Substitutions in an antibody Fv modelled against 5-hydroxyisourate hydrolase

The target is 5-hydroxyisourate hydrolase from Alphaproteobacteria: MGKLTTHVLDVAKGLPAAGLRLELFSLSEDNKTFITNQTTNKDGRCEQPLAQGDQFPKGIYQIEFNVGDYFKSGSAKLPGFLGIVPVQFFVENVEENYHVPLIVSPYSYSTYRGS

The starting antibody Fv has these heavy-chain and light-chain sequences: VH: QVQLPESGPRLVKPSETLSLTCSVSGESISSSGYLWTWIRQHPGKGLEWIGNIDHKGTTYYSPSLKTRLTISIDTSKNQFYLRLNSATAADTAVYYCARLVNEKVQKRGRYKGTDVWGQGTTVTVSS VL: DIVMTQSPLSLPVTPGEPASISCRSSQSPLQSNGNSFSDWYLQKPGQSPQLLIYLTWHRASGVPDRFSGSGSGTYFTLKISRVEAEDVGVYYCMQSSPSSYTFGQGTKVEIK

Predicted structure:
């Protein structure tokens, strides 16, 4: 059974991004349906897959990474450059694993389909 | 502002039907994206979900109450209702109606919890 | 049948100090994908409940930022960074599923 996972790297620190909040949605037509939210652990990963098995059908998904909150220091009053980073992708083969990591710094990000 | 006053008899005899009305003001009960909800609180105890109903009349009932429970909606009166048959002393509680922002198909929203509550009405089941 | 277990059930606090309430779902971590979140409600003395937190960490409108939520798997936490006198009351966690809703037993927060 296929799983959806992620991993977040903070390239400004050269370390996994721990404590980064993210949400998963499914998208259809004009609708955006919440699936789950999680917070990355010390390894920059989620303790559970974001979706798996019968709860991970074929379709369009979007992970929203709360990058702005992650980089905000406790004393910061103004929003940073990046806020919510959306990553949209299509899942065609439900038996495959999908790994959708994020590499992030305060002013840039990149993503790809890993394995 | 949206308000949800509860009304109905405060005293119900055992074996009779407990009936309550929630009158919604400040918005239309016909709006999609909400579940109109009944919750109760027994004396000195916590909250218990009873059930809810959407604008189309689709109901969801607590398993422990479903055999005695009917929730209905009248969009022309902007009201929804609770009927609990065969009342017993165990049904004595404060009854709340509430608005739940649901997670079913929404155009631009998502689940936001039970964001509006009525003031509550005490119903006593006693001889 | 989901059971939400709160701890502690009684929490005496001093104004200005932090407070923390936990809630554990009886649902298995492997089976919780659709229910990996908790809401939090506060019932102040003599009042109806009010929503504080939905979907584990989103604050409801008008809720002060001293309230925060977190969670992982089946374990959820509500934190108050600096308790104020107006924060007294009973706090409830709640887990939703497509067809049912389950509240925790409540945690009574009071000034000691």
């Amino acid at each position: 059974m296929g799983k959806l996972t992620t991993h977040v790297l903070d390239v400004a620190k050269g370390l996994p991004a721990a404590g980064l909040r993210l949400e998963l949605f499914s998208l259809s037509e004009d609708n955006k349906t919440f699936i789950t939210n999680q917070t990355t652990n010390k390894d920059g990963r989620c303790e559970q897959p974001l979706a798996q098995g019968d709860q991970f059908p074929k379709g369009i998904y979007q992970i929203e990474f709360n990058v702005g909150d992650y980089f905000k220091s406790g004393s910061a009053k103004l929003p940073g450059f990046l806020g919510i980073v959306p990553v949209q992708f299509f899942v065609e083969n439900v038996e495959e694993n999908y790994h959708v990591p994020l590499i992030v710094s305060p002013y840039s990000y990149s993503t790809y389909r890993g394995s | 502002q949206v308000q949800l006053p509860e009304s109905g008899p405060r005293l119900v005899k055992p074996s009779e039907t407990l009936s309550l009305t929630c009158s919604v003001s400040g918005e239309s009960i016909s709006s999609s994206g909400y579940l109109w909800t009944w919750i109760r609180q027994h004396p000195g105890k916590g909250l218990e979900w009873i059930g809810n109903i959407d604008h189309k009349g689709t109901t969801y009932y607590s398993p422990s109450l479903k055999t005695r429970l009917t929730i209905s909606i009248d969009t022309s009166k902007n009201q929804f209702y609770l009927r609990l048959n065969s009342a017993t002393a165990a049904d004595t509680a404060v009854y709340y109606c509430a608005r739940l922002v649901n997670e079913k198909v929404q155009k631009r929203g998502r689940y936001k919890g039970t964001d509006v509550w009525g003031q509550g009405t005490t119903v006593t089941v006693s001889s | 049948d989901i059971v939400m277990t709160q701890s502690p059930l009684s929490l005496p606090v001093t104004p200005g100090e932090p407070a923390s309430i936990s809630c554990r779902s009886s649902q298995s971590p492997l089976q919780s994908n659709g229910n990996s979140f908790s809401d939090w409600y506060l019932q102040k003395p003599g009042q109806s409940p009010q929503l504080l937190i939905y979907l584990t960490w989103h604050r409801a409108s008008g809720v002060p930022d001293r309230f925060s939520g977190s969670g992982s798997g089946t374990y959820f936490t509500l934190k108050i960074s600096r308790v104020e006198a107006e924060d007294v009351g009973v706090y409830y966690c709640m887990q939703s599923s497509p067809s049912s809703y389950t509240f925790g037993q409540g945690t009574k927060v009071e000034i000691k």

The site lies mainly on the target strands R21 to E23 and N31 to T39, with nearby loop residues including D30 and Q55. Numbering is sequential along each chain and follows no antibody scheme. All structures and effects here are computed, each effect by comparing predicted interfaces, and none is measured.

In the starting model, light-chain CDR-L2 lies against the strands through L55, W57 and H58, the last of which hydrogen bonds to target E23. CDR-L1 reaches target F34 and Q55, and the backbone of light-chain framework residue G69 hydrogen bonds to target R21. In CDR-H3, heavy-chain R110 forms a salt bridge with target E23 and rests on target F25. Each step makes one substitution in the current lead, initially the starting design, and is judged against that lead.

Step 1 substitutes W to H at light-chain position 57, in CDR-L2, where the tryptophan packs against target R21, E23 and N37. Predicted binding is weaker, and the substitution is dropped. The model cannot place the variant reliably, so its contacts are unknown. Histidine is aromatic but smaller and more polar, and it probably cannot cover the same spread of target side chains.

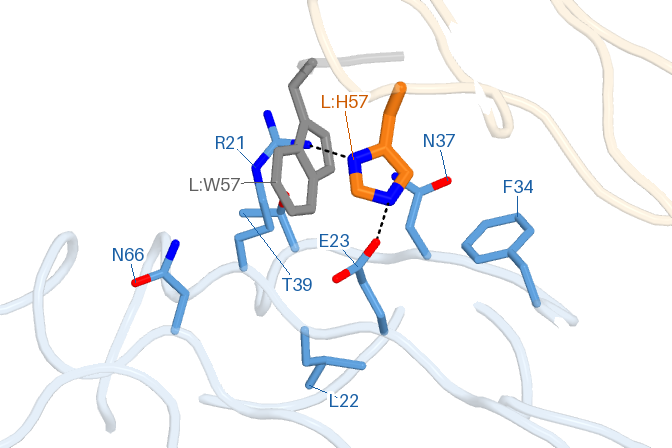
W to H at light-chain position 57 near target R21, E23 and N37, with the old side chain gray, the new one orange and target residues blue. Only one of the repeated predictions is pictured each time, with dashes for its possible hydrogen bonds; a bond that most other predictions lack is treated as absent in the text.

Step 2 changes G to D at light-chain position 34, a CDR-L1 residue with no consistent target contact. The substitution is predicted to destabilize the complex and is not kept. No dependable binding geometry emerges, and there is no lost side-chain contact to blame. Glycine may allow a loop shape that aspartate disfavors, or the added charge may be unwelcome.

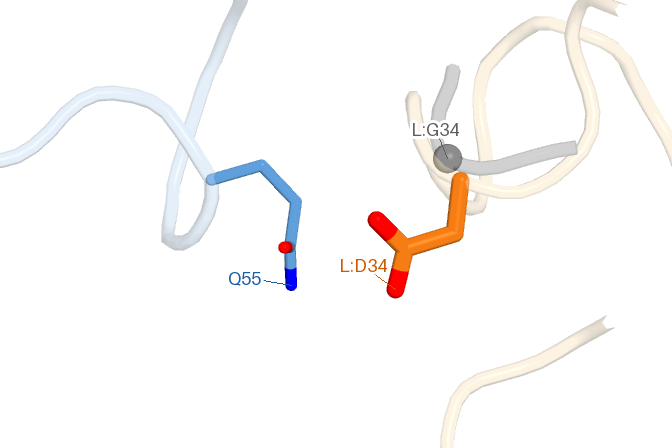
G to D at light-chain position 34, shown with target Q55.

In step 3 the substitution is L to Y at light-chain position 55. This CDR-L2 leucine packs against target F34, while its backbone hydrogen bonds to target N37. By the model, the variant is less likely to bind, so leucine stays. The position of the antibody becomes uncertain. Although tyrosine could in principle stack with a phenylalanine, its long, rigid side chain may crowd a space that leucine already fills.

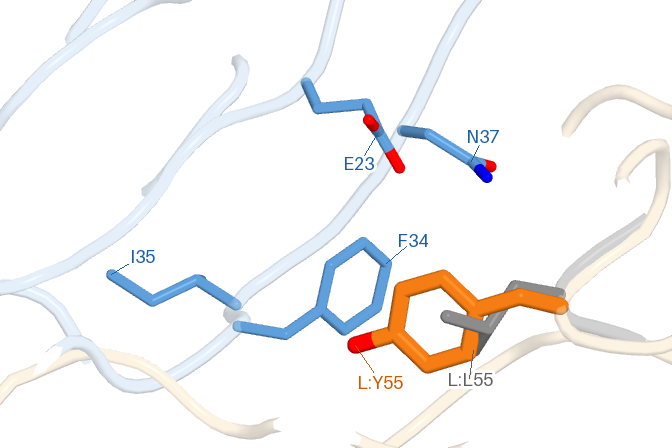
L to Y at light-chain position 55 near target F34 and N37, with the variant overlaid on the earlier pose.

Step 4 tests W to E at light-chain position 57, replacing the ring that lies across target R21, E23 and N37. Predicted binding is reduced, and the current lead is retained. The model settles on no clear arrangement. Glutamate might pair with target R21, but it would also bring negative charge close to target E23, and it gives up the broad packing surface of tryptophan.

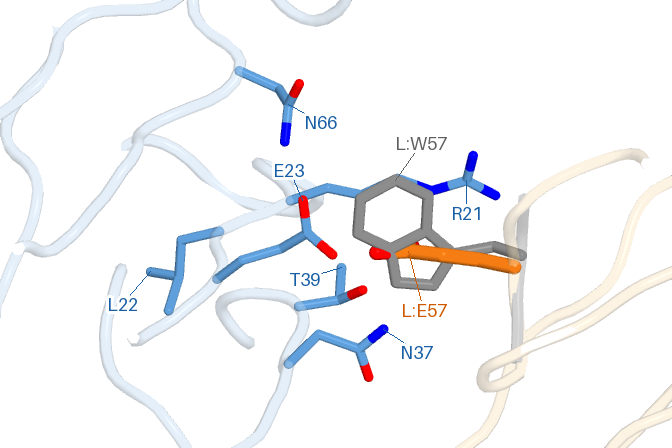
W to E at light-chain position 57, overlaid on the earlier pose beside target R21, E23 and N37.

Step 5 substitutes F to V at light-chain position 37, in CDR-L1, where the phenylalanine packs against target F34. This is predicted to stabilize the complex, and the variant becomes the current lead. Valine packs against the same target ring, so the contacts alone do not explain the gain. A compact hydrophobic side chain may preserve the contact while letting the surrounding loops sit more comfortably.

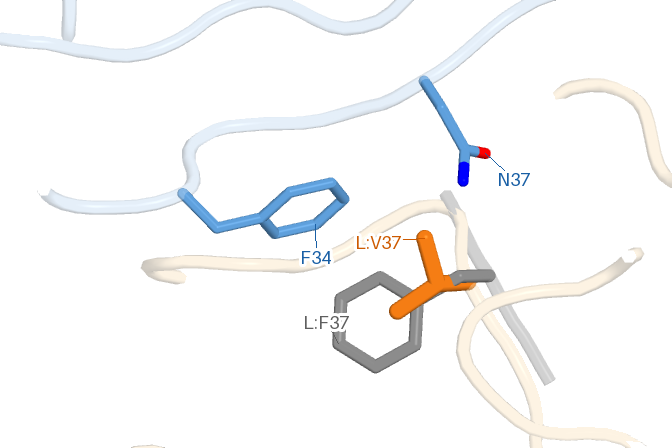
F to V at light-chain position 37, shown with target F34 and N37.

Step 6, on the lead that now carries light-chain V37, changes N to D at light-chain position 35. This CDR-L1 asparagine only grazes target I35 and T36. Predicted binding is much weaker, and the substitution is discarded. The variant has no trustworthy modelled placement, and such faint contacts do not account for so large a loss. Aspartate has nearly the same shape as asparagine, which suggests that the negative charge or the loss of a hydrogen-bond donor is responsible.

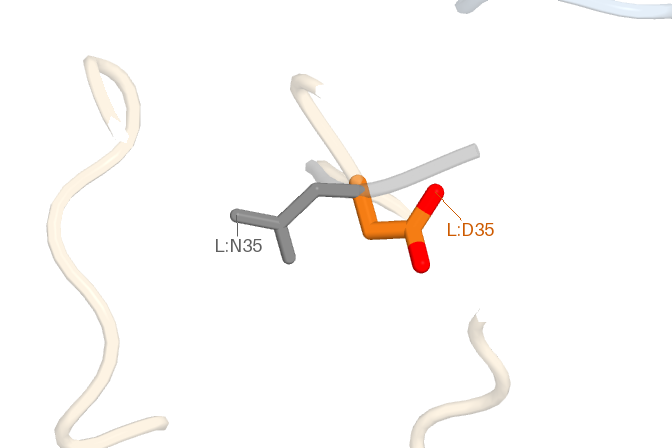
N to D at light-chain position 35, with no target residue close enough to be drawn.

Step 7 introduces S to Y at light-chain position 36, where the CDR-L1 serine lightly brushes target T36 and N37. The model makes this variant less likely to bind, and it is set aside. Tyrosine makes only marginal contact, now with target F34 and I35. Elsewhere, light-chain T56 gains a hydrogen bond to target N37, and light-chain W57 trades its packing on target E23 for Q38. The large ring may disturb its neighbors without finding useful packing of its own.

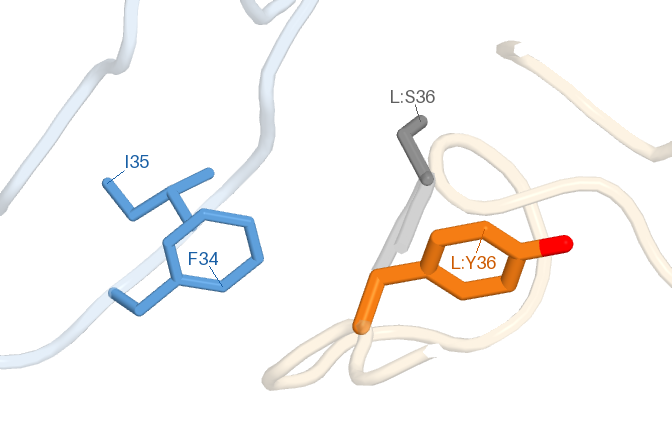
S to Y at light-chain position 36 near target F34 and I35, with the old binder overlaid on the new pose.

In step 8 the substitution is W to L at light-chain position 57, whose tryptophan in the current lead contacts target R21, E23 and N37. It is predicted to destabilize the complex greatly and is not adopted. No well-defined complex is obtained. Hydrophobicity alone appears insufficient: taken with histidine and glutamate, leucine suggests that this patch favors the large, flat indole ring.

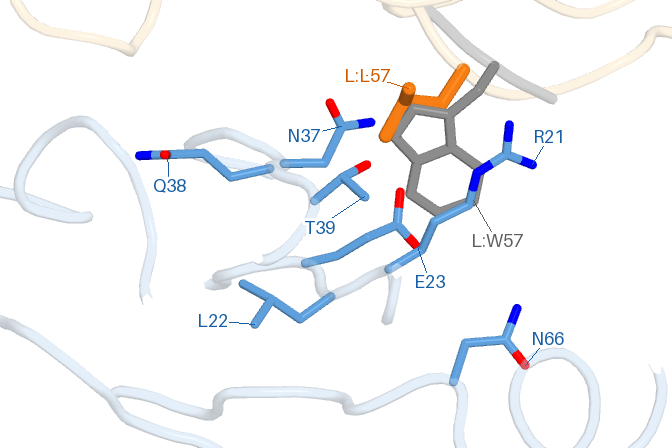
W to L at light-chain position 57, overlaid on the earlier pose beside target R21, E23, N37 and Q38.

Step 9 changes T to N at light-chain position 56, a CDR-L2 residue in slight contact with target N37. Predicted binding is improved, and the substitution joins light-chain V37 in the current lead. The new asparagine hydrogen bonds to target N37, while light-chain W57 picks up target Q38 and releases E23. An amide can both donate and accept hydrogen bonds, making it a plausible partner for another amide. Similar contact changes accompanied the loss in step 7, however, so they do not guarantee a gain.

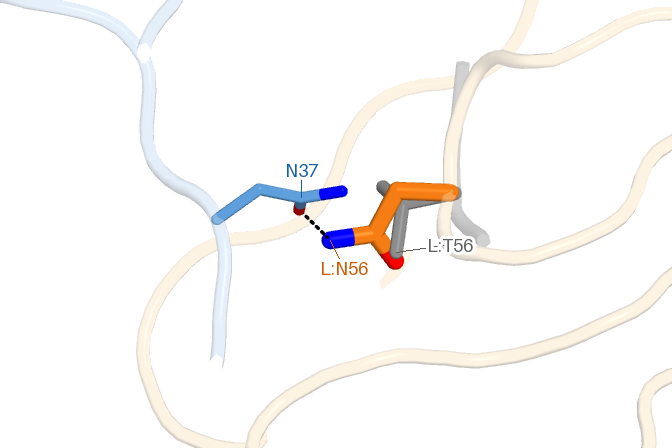
T to N at light-chain position 56, shown with target N37.

Step 10 substitutes S to E at light-chain position 32, in CDR-L1, at the margin of target Q55. Predicted binding is essentially unchanged, and serine is retained. Glutamate touches that glutamine just as lightly. The side chain probably remains exposed to solvent, where extra length and charge matter little.

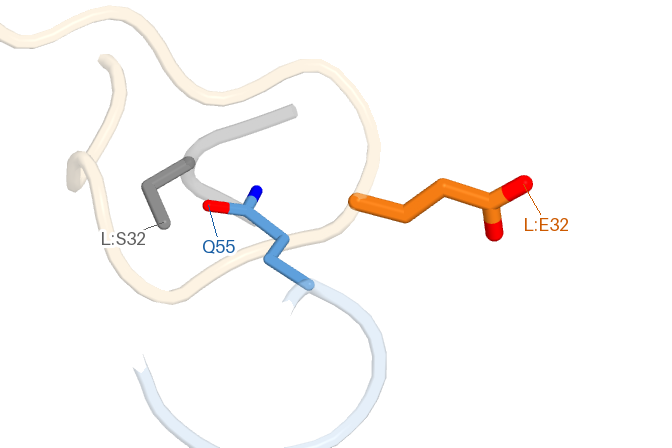
S to E at light-chain position 32 near target Q55, with the old binder overlaid on the new pose.

Step 11 makes the substitution R to P at heavy-chain position 108, in CDR-H3, where arginine has only a glancing contact with target K32. By the model, the variant is far less likely to bind, and the current lead stands. Its orientation on the target is unresolved. The faint side-chain contact seems too minor to explain this. Proline restricts the backbone and removes its amide hydrogen, either of which could keep the loop from fitting against the target strand.

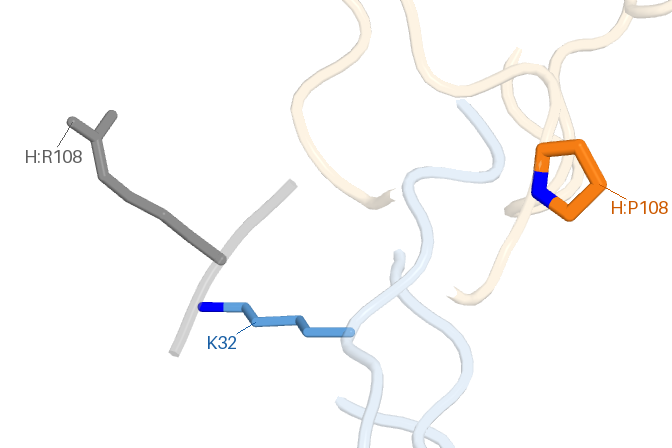
R to P at heavy-chain position 108 near target K32, with the variant overlaid on the earlier pose.

Step 12 tests N to Q at light-chain position 56, where asparagine hydrogen bonds to target N37. Predicted binding is weaker, so asparagine remains. The antibody shifts on the target, and glutamine keeps only a faint contact with target N37. Since the amide is the same and sits one methylene farther out, reach appears to matter as well as chemistry, with asparagine fitting better than either threonine or glutamine.

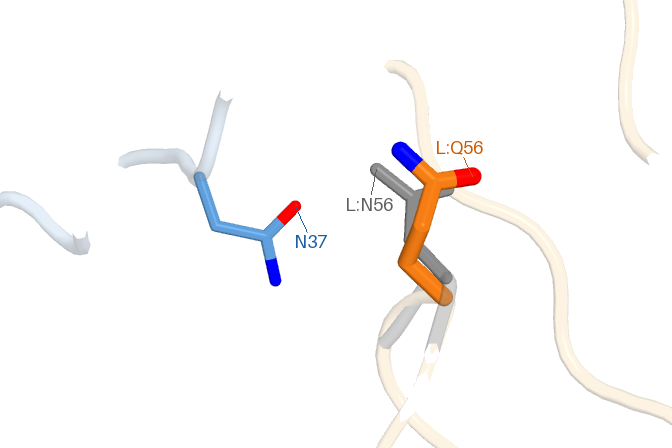
N to Q at light-chain position 56, shown with target N37.

Step 13 changes N to K at light-chain position 33, a CDR-L1 residue that packs against target Q55. The predicted stability of the complex stays about the same, and the substitution is not carried forward. Lysine makes less contact with target Q55, but the backbone of light-chain G34 gains a hydrogen bond to it. The loss and the gain may roughly cancel.

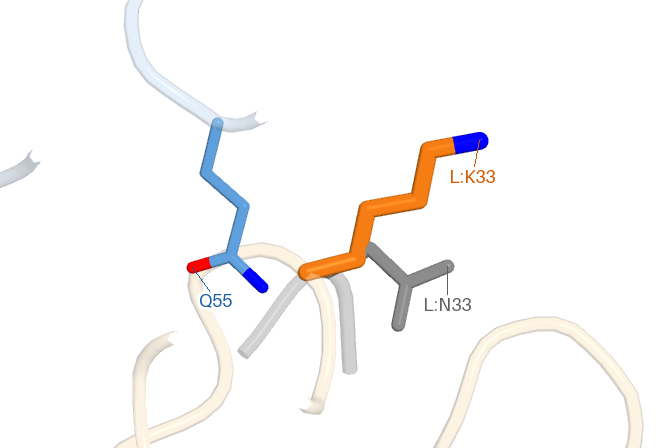
N to K at light-chain position 33, shown with target Q55.

Step 14 substitutes S to I at light-chain position 36, replacing the serine that skims target T36 and N37. Predicted binding is stronger, and this variant becomes the current lead. Isoleucine itself has no persistent target contact, but the antibody repositions. Heavy-chain K107 now packs against target T33, and heavy-chain R108 both packs against target F34 and forms a backbone-to-backbone hydrogen bond with it. The benefit therefore seems indirect: a branched aliphatic residue may shape CDR-L1, in a way that tyrosine does not, so that CDR-H3 can reach the strand.

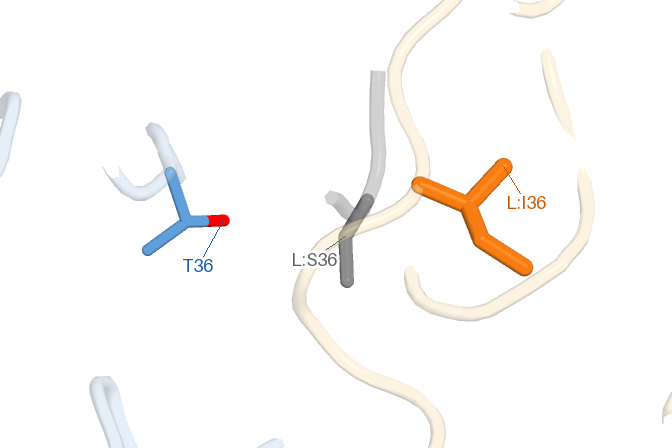
S to I at light-chain position 36, shown with target T36.

Step 15 introduces V to F at light-chain position 37, restoring the starting residue where valine packs against target F34. Predicted binding is sharply reduced, and valine is kept. The model no longer finds a convincing placement. The direction agrees with step 5, and the larger ring may be especially hard to accommodate now that CDR-H3 also gathers around target F34.

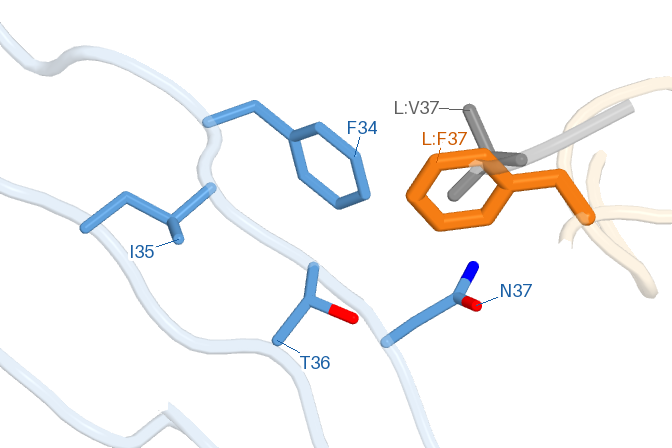
V to F at light-chain position 37, shown with target F34, I35, T36 and N37.

The best design is the lead from step 14, which carries three light-chain substitutions: S to I at position 36, F to V at position 37 and T to N at position 56. Its predicted binding is much stronger than that of the starting design, and its interface is modelled with confidence. Its sequences are: VH: QVQLPESGPRLVKPSETLSLTCSVSGESISSSGYLWTWIRQHPGKGLEWIGNIDHKGTTYYSPSLKTRLTISIDTSKNQFYLRLNSATAADTAVYYCARLVNEKVQKRGRYKGTDVWGQGTTVTVSS VL: DIVMTQSPLSLPVTPGEPASISCRSSQSPLQSNGNIVSDWYLQKPGQSPQLLIYLNWHRASGVPDRFSGSGSGTYFTLKISRVEAEDVGVYYCMQSSPSSYTFGQGTKVEIK

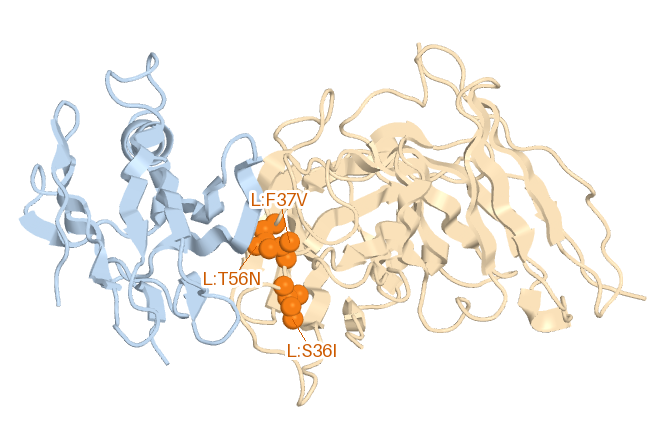
The whole final complex, with the target pale blue, the binder pale orange and the side chains that differ from the start as orange spheres.

The predictions favor a binder centered on target F34 and N37. Around target F34 they favor aliphatic side chains, valine at light-chain position 37 and leucine at 55. Target N37 is best served by the short amide of light-chain N56, together with the backbone of light-chain L55. A broad tryptophan at light-chain position 57 covers target R21, N37 and Q38, and isoleucine at light-chain position 36 appears to help indirectly. In CDR-H3, the predictions favor a backbone at heavy-chain position 108 that can hydrogen bond to target F34.

Supporting contacts in the final model, whose individual contributions are not isolated, link heavy-chain K104 and K107 to target N31 and T33, and heavy-chain R110 to the backbone of target D30 in place of its initial salt bridge. Light-chain H58 hydrogen bonds to target E23, and the backbones of light-chain G34 and G69 bond to target T36 and R21, respectively. Light-chain positions 32 and 33, near target Q55, tolerate the charged residues tried without predicted benefit. The predictions disfavor phenylalanine at light-chain position 37, tyrosine at 36 or 55, aspartate at 34 or 35, glutamine at 56, smaller side chains at 57, and proline at heavy-chain position 108.